The starting design was an 89-residue helical minibinder set against a CoA-binding protein from Acidimicrobiales. All structures and binding outcomes described here were computed, and none was measured in an assay.

Target sequence: MNTFGKFPGGRDVPDIATIERFLAEPHIGFIGASRNPREFANGVYRHLRDDGRILHPVHPEADEIEADPCVATVADLPDTVRAVLVMLDAERARDVVDQCIDRGIDIIWLHRGAGAGAVSPDAIAACRAAGVAVVDGACPMMFAEPVGWFHRVHRRLAGRRFVPVPN

Starting binder sequence: DKKLKKLIEKAKNEEDPKKAVKILKKIKDEIAKLLKKGEYDIEAIEEAVFLFISVYEEYKKASDPGKKKFAKEIEKLIKDLEKILEELA

Modelled complex:
Amino acid sequence: MNTFGKFPGGRDVPDIATIERFLAEPHIGFIGASRNPREFANGVYRHLRDDGRILHPVHPEADEIEADPCVATVADLPDTVRAVLVMLDAERARDVVDQCIDRGIDIIWLHRGAGAGAVSPDAIAACRAAGVAVVDGACPMMFAEPVGWFHRVHRRLAGRRFVPVPN
Amino acid sequence: DKKLKKLIEKAKNEEDPKKAVKILKKIKDEIAKLLKKGEYDIEAIEEAVFLFISVYEEYKKASDPGKKKFAKEIEKLIKDLEKILEELA
């Protein structure tokens, strides 16, 4: 088991249609951003918000994340939130996925960018068993204009094809 | 690698702009070293690149002239990092 190898390595890239469906959601629940704005997840958070979405951070202890009000749990997310991005390590992702399924979330993005390793296979299986659409891997920052050169290099370093930038 | 990850953690928490830039320079040098060796963790390099961008954006937006001065230095480091990474292309 390796950093990018649970599902890649000759496997299909993440489904672009599912990615586009997720990115079309105007309200996104966001799990994994912290009070430290220099964390990778916080950069992803800001990018998605700056691209026009309303983000709803979930954090058990913080009142605010990136100056946005937090809710403590997935259950507390407003009914308008149908999509959740999870930027947690694999060990914690399954519990959060179960909470999202119980909450009636329609689509979940399980991130496997920088950080603690591979996407949780059992969290992905739980989504599929529940009929919840899942993006398994891919990094939302691949759509960030300031790092386009990094997208080219990242493909070479990771040894796999990346999802193209949407129009 | 443990060294790259330790430097990243230091930079995430460094509040003195001069010290933060020094750590970013060390990160750039460590990435160059790891790439030459062929011994690298792509996730750690990914995190480092976005850390450079996050600190750059923070300093660029700051009203403090000292941070604005260091934003230009970080921009140069980002361009150096881009060149290092693209040499694998």

The binder's third helix formed the center of the interface, lying against target Phe40, Met141, Phe150 and His154. Its first helix met the target loop bearing Arg38 and Glu39, and its fourth rested against target Trp149, Val153 and Leu157. Each variant was made by mutating the current lead, meaning the best binder so far.

## Variant 1

Leu51 to Phe and Val55 to Gly changed two third-helix residues that lay against target Arg38. Compared with the current lead, the variant showed a large loss of predicted affinity. It could not be placed reliably, perhaps because added bulk and a helix-weakening glycine disturbed the surface meeting that arginine.

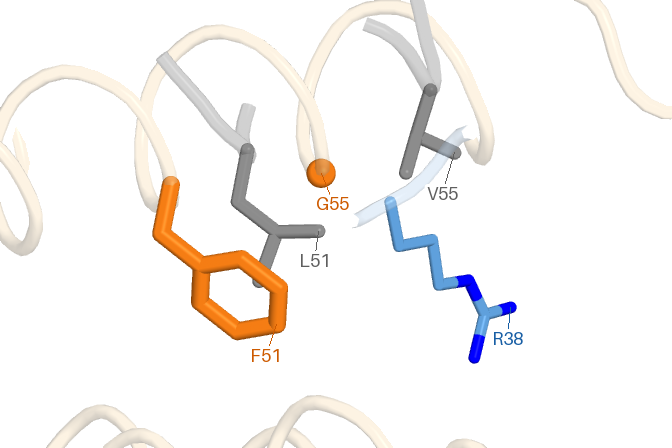
Leu51 to Phe and Val55 to Gly beside target Arg38, with old side chains gray, new ones orange and target residues blue. Only one of the repeated predictions is pictured each time, with dashes for its possible hydrogen bonds; the description keeps to bonds found in a majority of the models.

## Variant 2

Asp41 to Ser, Ile78 to Ala, Glu82 to Thr and Leu88 to Phe were combined. Asp41 had no stable partner, Ile78 grazed target Trp149, Glu82 rested against it, and Leu88 met target Leu157. Predicted binding favored the current lead. Thr82 and Phe88 kept those partners while Ala78 lost contact, leaving no clear explanation.

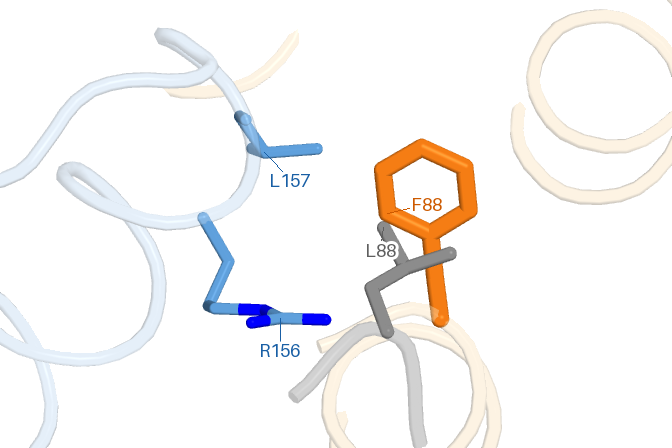
Leu88 to Phe beside target Arg156 and Leu157.

## Variant 3

Glu47 to Ala removed an acid near target Glu39 that also contacted target Phe40 and Ala114, while Leu51 to Glu replaced a neighbor of target Arg38. Modeling suggested that the binder lost much of its affinity. No dependable binding geometry emerged; lost packing may have outweighed any electrostatic benefit.

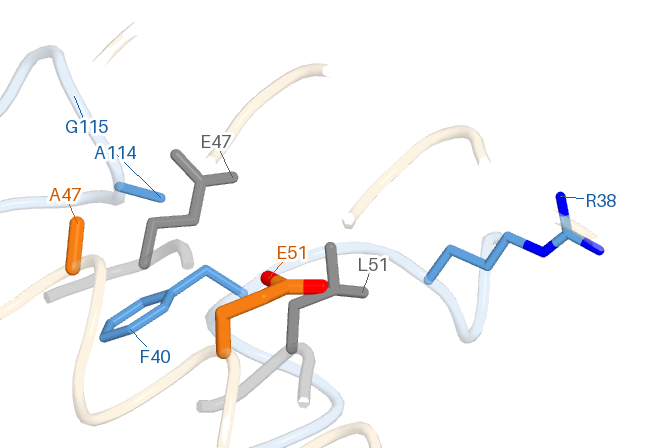
Glu47 to Ala and Leu51 to Glu near target Arg38, Phe40 and Ala114.

## Variant 4

Tyr40 to Trp altered a loop residue touching target Leu157, and Ile78 to Trp enlarged one at the edge of target Trp149. Together they left predicted binding essentially unmoved. Trp78 settled against target Trp149 while Trp40 disengaged, possibly an even trade, and neither was kept.

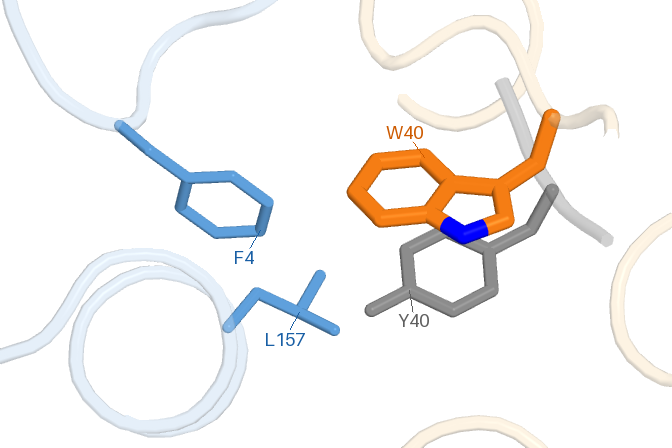
Tyr40 to Trp with target Phe4 and Leu157.

## Variant 5

Leu35 to Lys changed a second-helix residue that skimmed target Leu157, and Glu58 to Ile replaced a salt-bridge partner of target Arg38. Relative to the current lead, this made a much poorer predicted binder. Its placement was uncertain. Losing the charge pair or disturbing the binder's own packing could each have contributed.

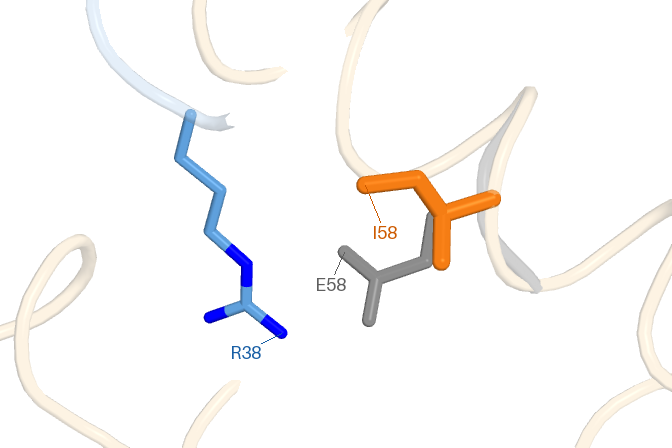
Glu58 to Ile beside target Arg38, with the variant overlaid on the earlier design's pose.

## Variant 6

Lys12 to Asn, Glu46 to Tyr, Phe50 to Met and Glu82 to Trp spanned the interface. Lys12 had paired with target Glu39, Glu46 had hydrogen-bonded to target His154, Phe50 had nestled among target Phe40, Met141 and Phe150, and Glu82 had met target Trp149. Predicted affinity decreased sharply. Without a reliable complex, the cause could not be assigned.

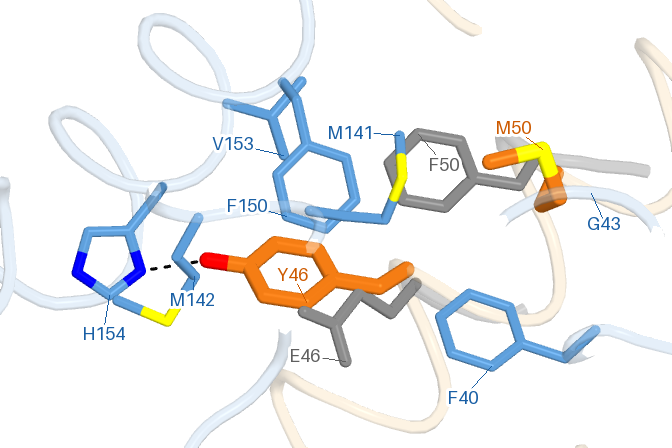
Glu46 to Tyr and Phe50 to Met among target Phe40, Met141, Phe150 and His154.

## Variant 7

Glu43 to Tyr changed a residue loosely adjoining the target loop from Arg112 to Gly115, and Val55 to Ile enlarged a neighbor of target Arg38. Compared with the current lead, the variant gained predicted affinity, and both mutations were carried forward.

Tyr43 lay against target Gly113, Ala114 and His154, Ile55 stayed beside target Arg38, and binder Asp41 gained a hydrogen bond to the backbone of target Gly115. Fuller packing at either site may have helped, although binder Glu46 lost its hydrogen bond to target His154.

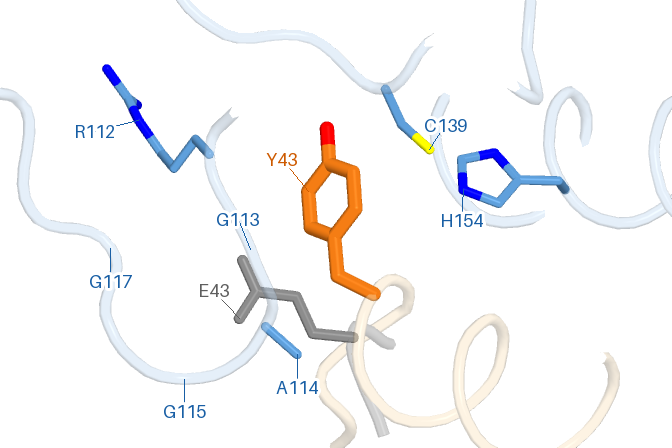
Glu43 to Tyr near target Arg112, Gly113, Ala114 and His154.

## Variant 8

Asp41 to Ser and Ser54 to Glu replaced residues hydrogen-bonded to the target backbone at Gly115 and Pro37, respectively. Alongside, Ile42 to Leu altered a contact with target His154, and Val49 to Tyr one with target Trp149 and Phe150. The current lead held a wide advantage in predicted binding. Leu42 reached more of the target and Glu54 paired with target Arg46, but both backbone bonds vanished, which may have mattered more.

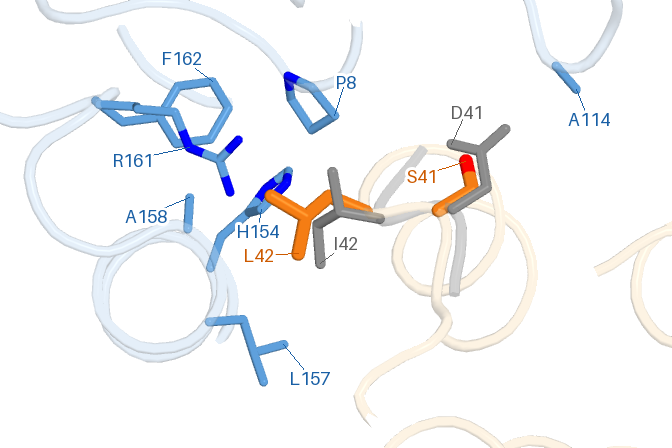
Ile42 to Leu and Asp41 to Ser near target Ala114, His154, Leu157 and Phe162.

## Variant 9

Lys12 to His, Glu14 to Met, Leu35 to Val and Glu46 to Met came together. Lys12 had paired with target Glu39, Glu14 had made a backbone hydrogen bond to target Arg38, Leu35 had no lasting contact, and Glu46 had adjoined target Phe40, Cys139 and Phe150. Modeling suggested a loss of affinity. The backbone bond survived and Met46 still packed, so the lost salt bridge at position 12 was one possible cause.

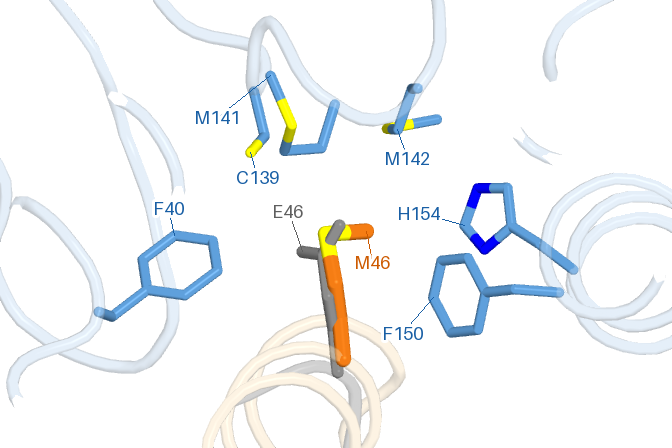
Glu46 to Met among target Phe40, Cys139, Met142 and His154.

## Variant 10

Ile45 to Met and Glu82 to Leu changed residues resting against target Phe150 and Trp149, respectively. The pair pushed predicted binding downward. Leu82 kept its partner, but Met45 largely withdrew and binder Asp41 lost its bond to target Gly115, suggesting a looser fit near the start of the third helix.

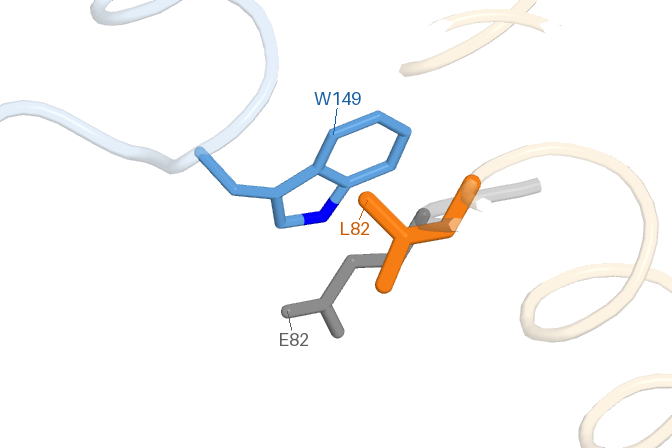
Glu82 to Leu beside target Trp149.

## Variant 11

Ile42 to Leu, Glu58 to Trp, Leu85 to Ile and Glu86 to Tyr were combined. Ile42 had touched target His154, Glu58 had paired with target Arg38, Leu85 had met target Trp149 and Phe150, and Glu86 was peripheral. The result was predicted to be a far poorer binder. It found no dependable orientation, with removal of the salt bridge among the plausible reasons.

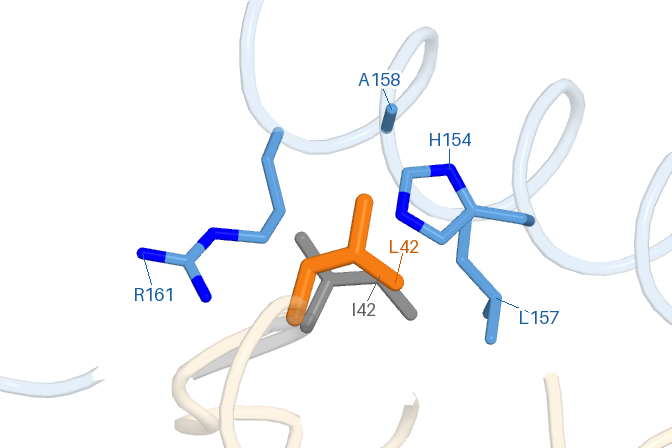
Ile42 to Leu near target His154 and Leu157, with the variant overlaid on the earlier design's pose.

## Variant 12

Ala11 to Gln, Tyr43 to Phe, Tyr59 to Phe and Leu85 to Tyr were introduced. The Ala11 backbone had bonded to target Arg38, which Tyr59 only brushed. Tyr43 had met target Gly113, Ala114 and His154, and Leu85 target Trp149 and Phe150. Computed affinity fell steeply. Phe43 no longer reached target His154, but most contacts persisted, leaving the size of the drop unexplained.

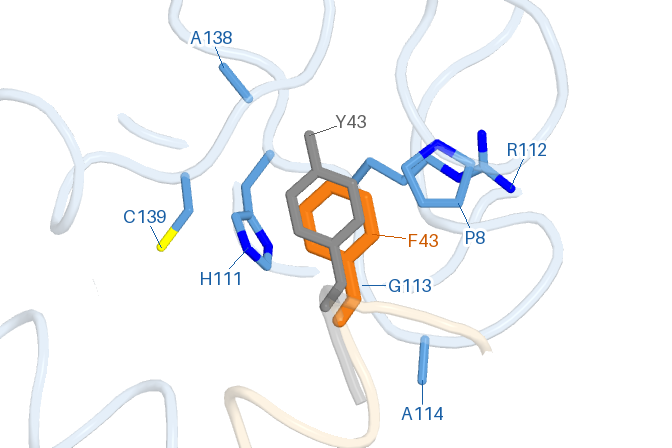
Tyr43 to Phe beside target Arg112, Gly113 and Ala114.

## Variant 13

Asp1 to Gly and Ile53 to Tyr changed residues without stable target partners. They accompanied Phe50 to Met, amid target Phe40, Met141 and Phe150, and Ser54 to Asn, where serine had bonded to the backbone of target Pro37. The variant showed a predicted gain in affinity and became the current lead, with all four mutations retained.

Met50 fitted against target Phe40, Gly43, Val44 and Met141, and Tyr53 hydrogen-bonded to target Trp149. Asn54 bonded to target Arg46 and the backbone of target Arg38 and Glu39, while binder Glu57 gained a salt bridge to target Arg46. An amide can both donate and accept hydrogen bonds, which may suit this loop, but no mutation was tested alone.

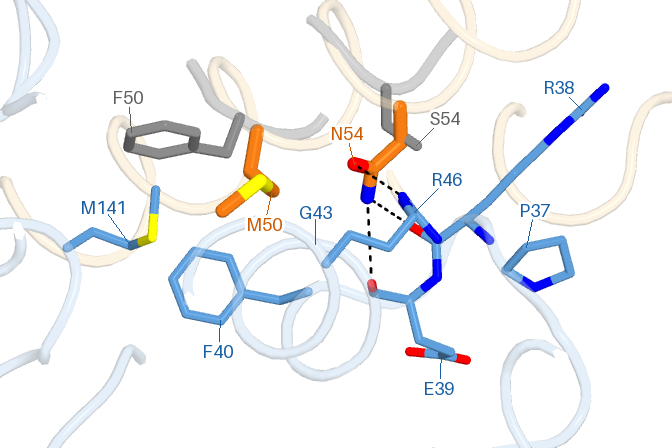
Phe50 to Met and Ser54 to Asn among target Arg38, Glu39, Phe40, Arg46 and Met141.

## Variant 14

Asp41 to Ser altered a residue now only skimming target Ala114, and Val49 to Ala shortened one lying against target Trp149 and Phe150. Predicted binding was a tie, so the current lead stood. Ala49 retained just a faint contact with target Phe150, suggesting that the valine's packing was dispensable.

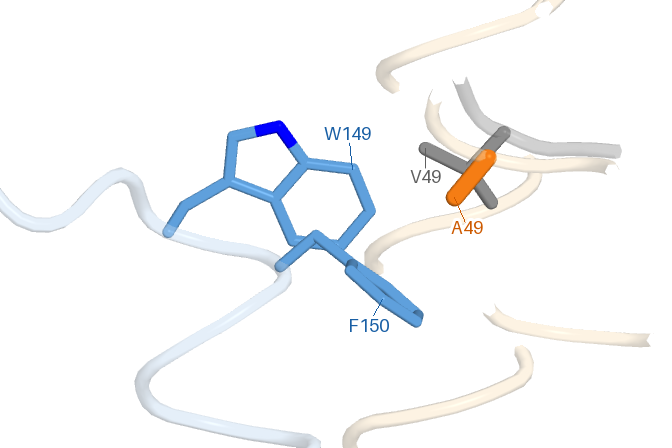
Val49 to Ala beside target Trp149 and Phe150.

## Variant 15

Ala11 to Lys changed a residue whose backbone bonded to target Arg38, and Ile42 to Leu one touching target Phe150 and His154. Modeling indicated a large loss of affinity. Lys11 kept the bond but brought positive charge near the arginine, while Leu42 exchanged target Phe150 for Leu157. Either repulsion or altered packing could have been responsible.

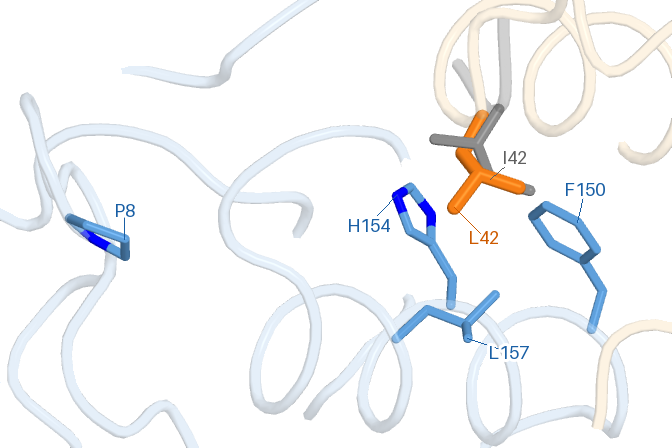
Ile42 to Leu near target Phe150, His154 and Leu157.

## Variant 16

Tyr43 to Ala removed a ring contacting target Arg112, Gly113, Ala114 and His154, and Leu88 to Val shortened a neighbor of target Leu157. Predicted binding hardly moved, and neither mutation was kept. Both sites lost most of their contact, but the binder shifted and its Glu46 bonded to target His154, possibly compensating.

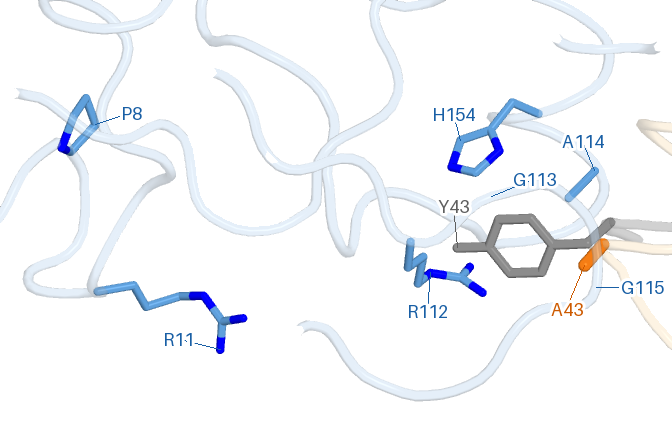
Tyr43 to Ala near target Arg112, Gly113, Ala114 and His154.

## Variant 17

Ala44 to Phe enlarged a residue just reaching target Ala114, and Glu82 to Asn changed one against target Trp149. The variant was predicted to be an equivalent binder and was not adopted. Phe44 pressed against target Ala114 and Asn82 kept its partner, but binder Tyr53 lost its bond to target Trp149, perhaps offsetting the added packing.

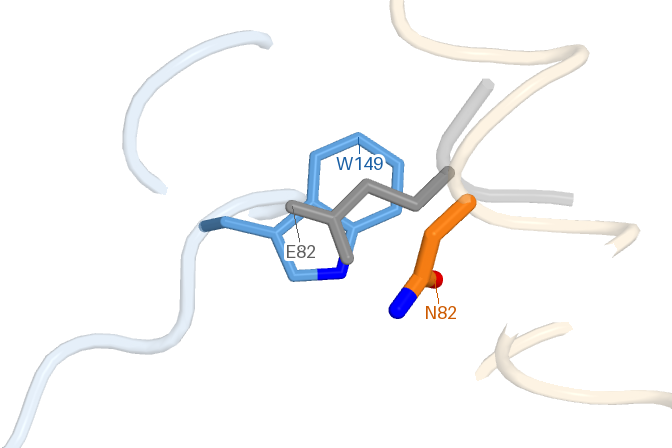
Glu82 to Asn beside target Trp149.

## Final design and target preferences

Variant 13 was the best design overall, with a confidently modeled interface and far better predicted binding than the start. It carried Asp1 to Gly, Glu43 to Tyr, Phe50 to Met, Ile53 to Tyr, Ser54 to Asn and Val55 to Ile.

Final binder sequence: GKKLKKLIEKAKNEEDPKKAVKILKKIKDEIAKLLKKGEYDIYAIEEAVMLFYNIYEEYKKASDPGKKKFAKEIEKLIKDLEKILEELA

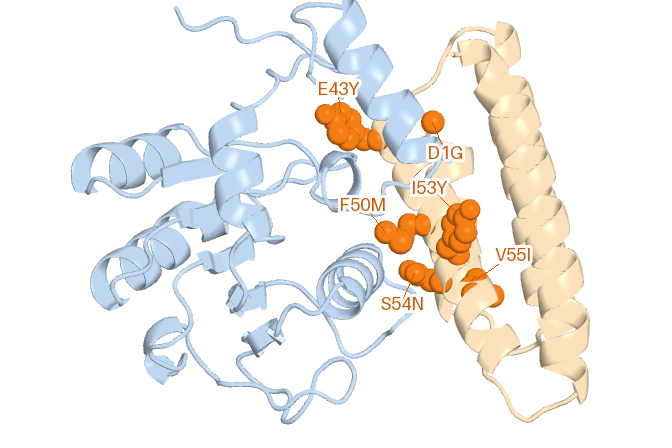
The final complex, with the target pale blue, the binder pale orange and side chains that differ from the start shown as orange spheres.

The predictions favored a largely nonpolar center, with binder Met50 against target Phe40 and Met141, and binder Ile42, Ile45 and Leu85 around target Phe150. Nearby they favored hydrogen-bonding side chains: Glu46 for target His151, Tyr53 for target Trp149, and Asn54 for target Arg46 and the adjacent loop backbone. Target Arg38 was best served by aliphatic packing from Ile55, an acid at position 58 and backbone bonds from positions 11 and 14, while Lys12 complemented target Glu39. Binder positions 43, 49 and 82 tolerated smaller residues in some combinations, so even Tyr43 did not appear essential.

Because mutations always came in groups, the cautions remain inferences. Every variant that replaced binder Leu51, Glu58 or Ala11, all near target Arg38, was predicted to bind far more weakly, as was every variant with leucine at position 42. The predictions thus favored keeping isoleucine there and avoiding added positive charge or lost packing around target Arg38.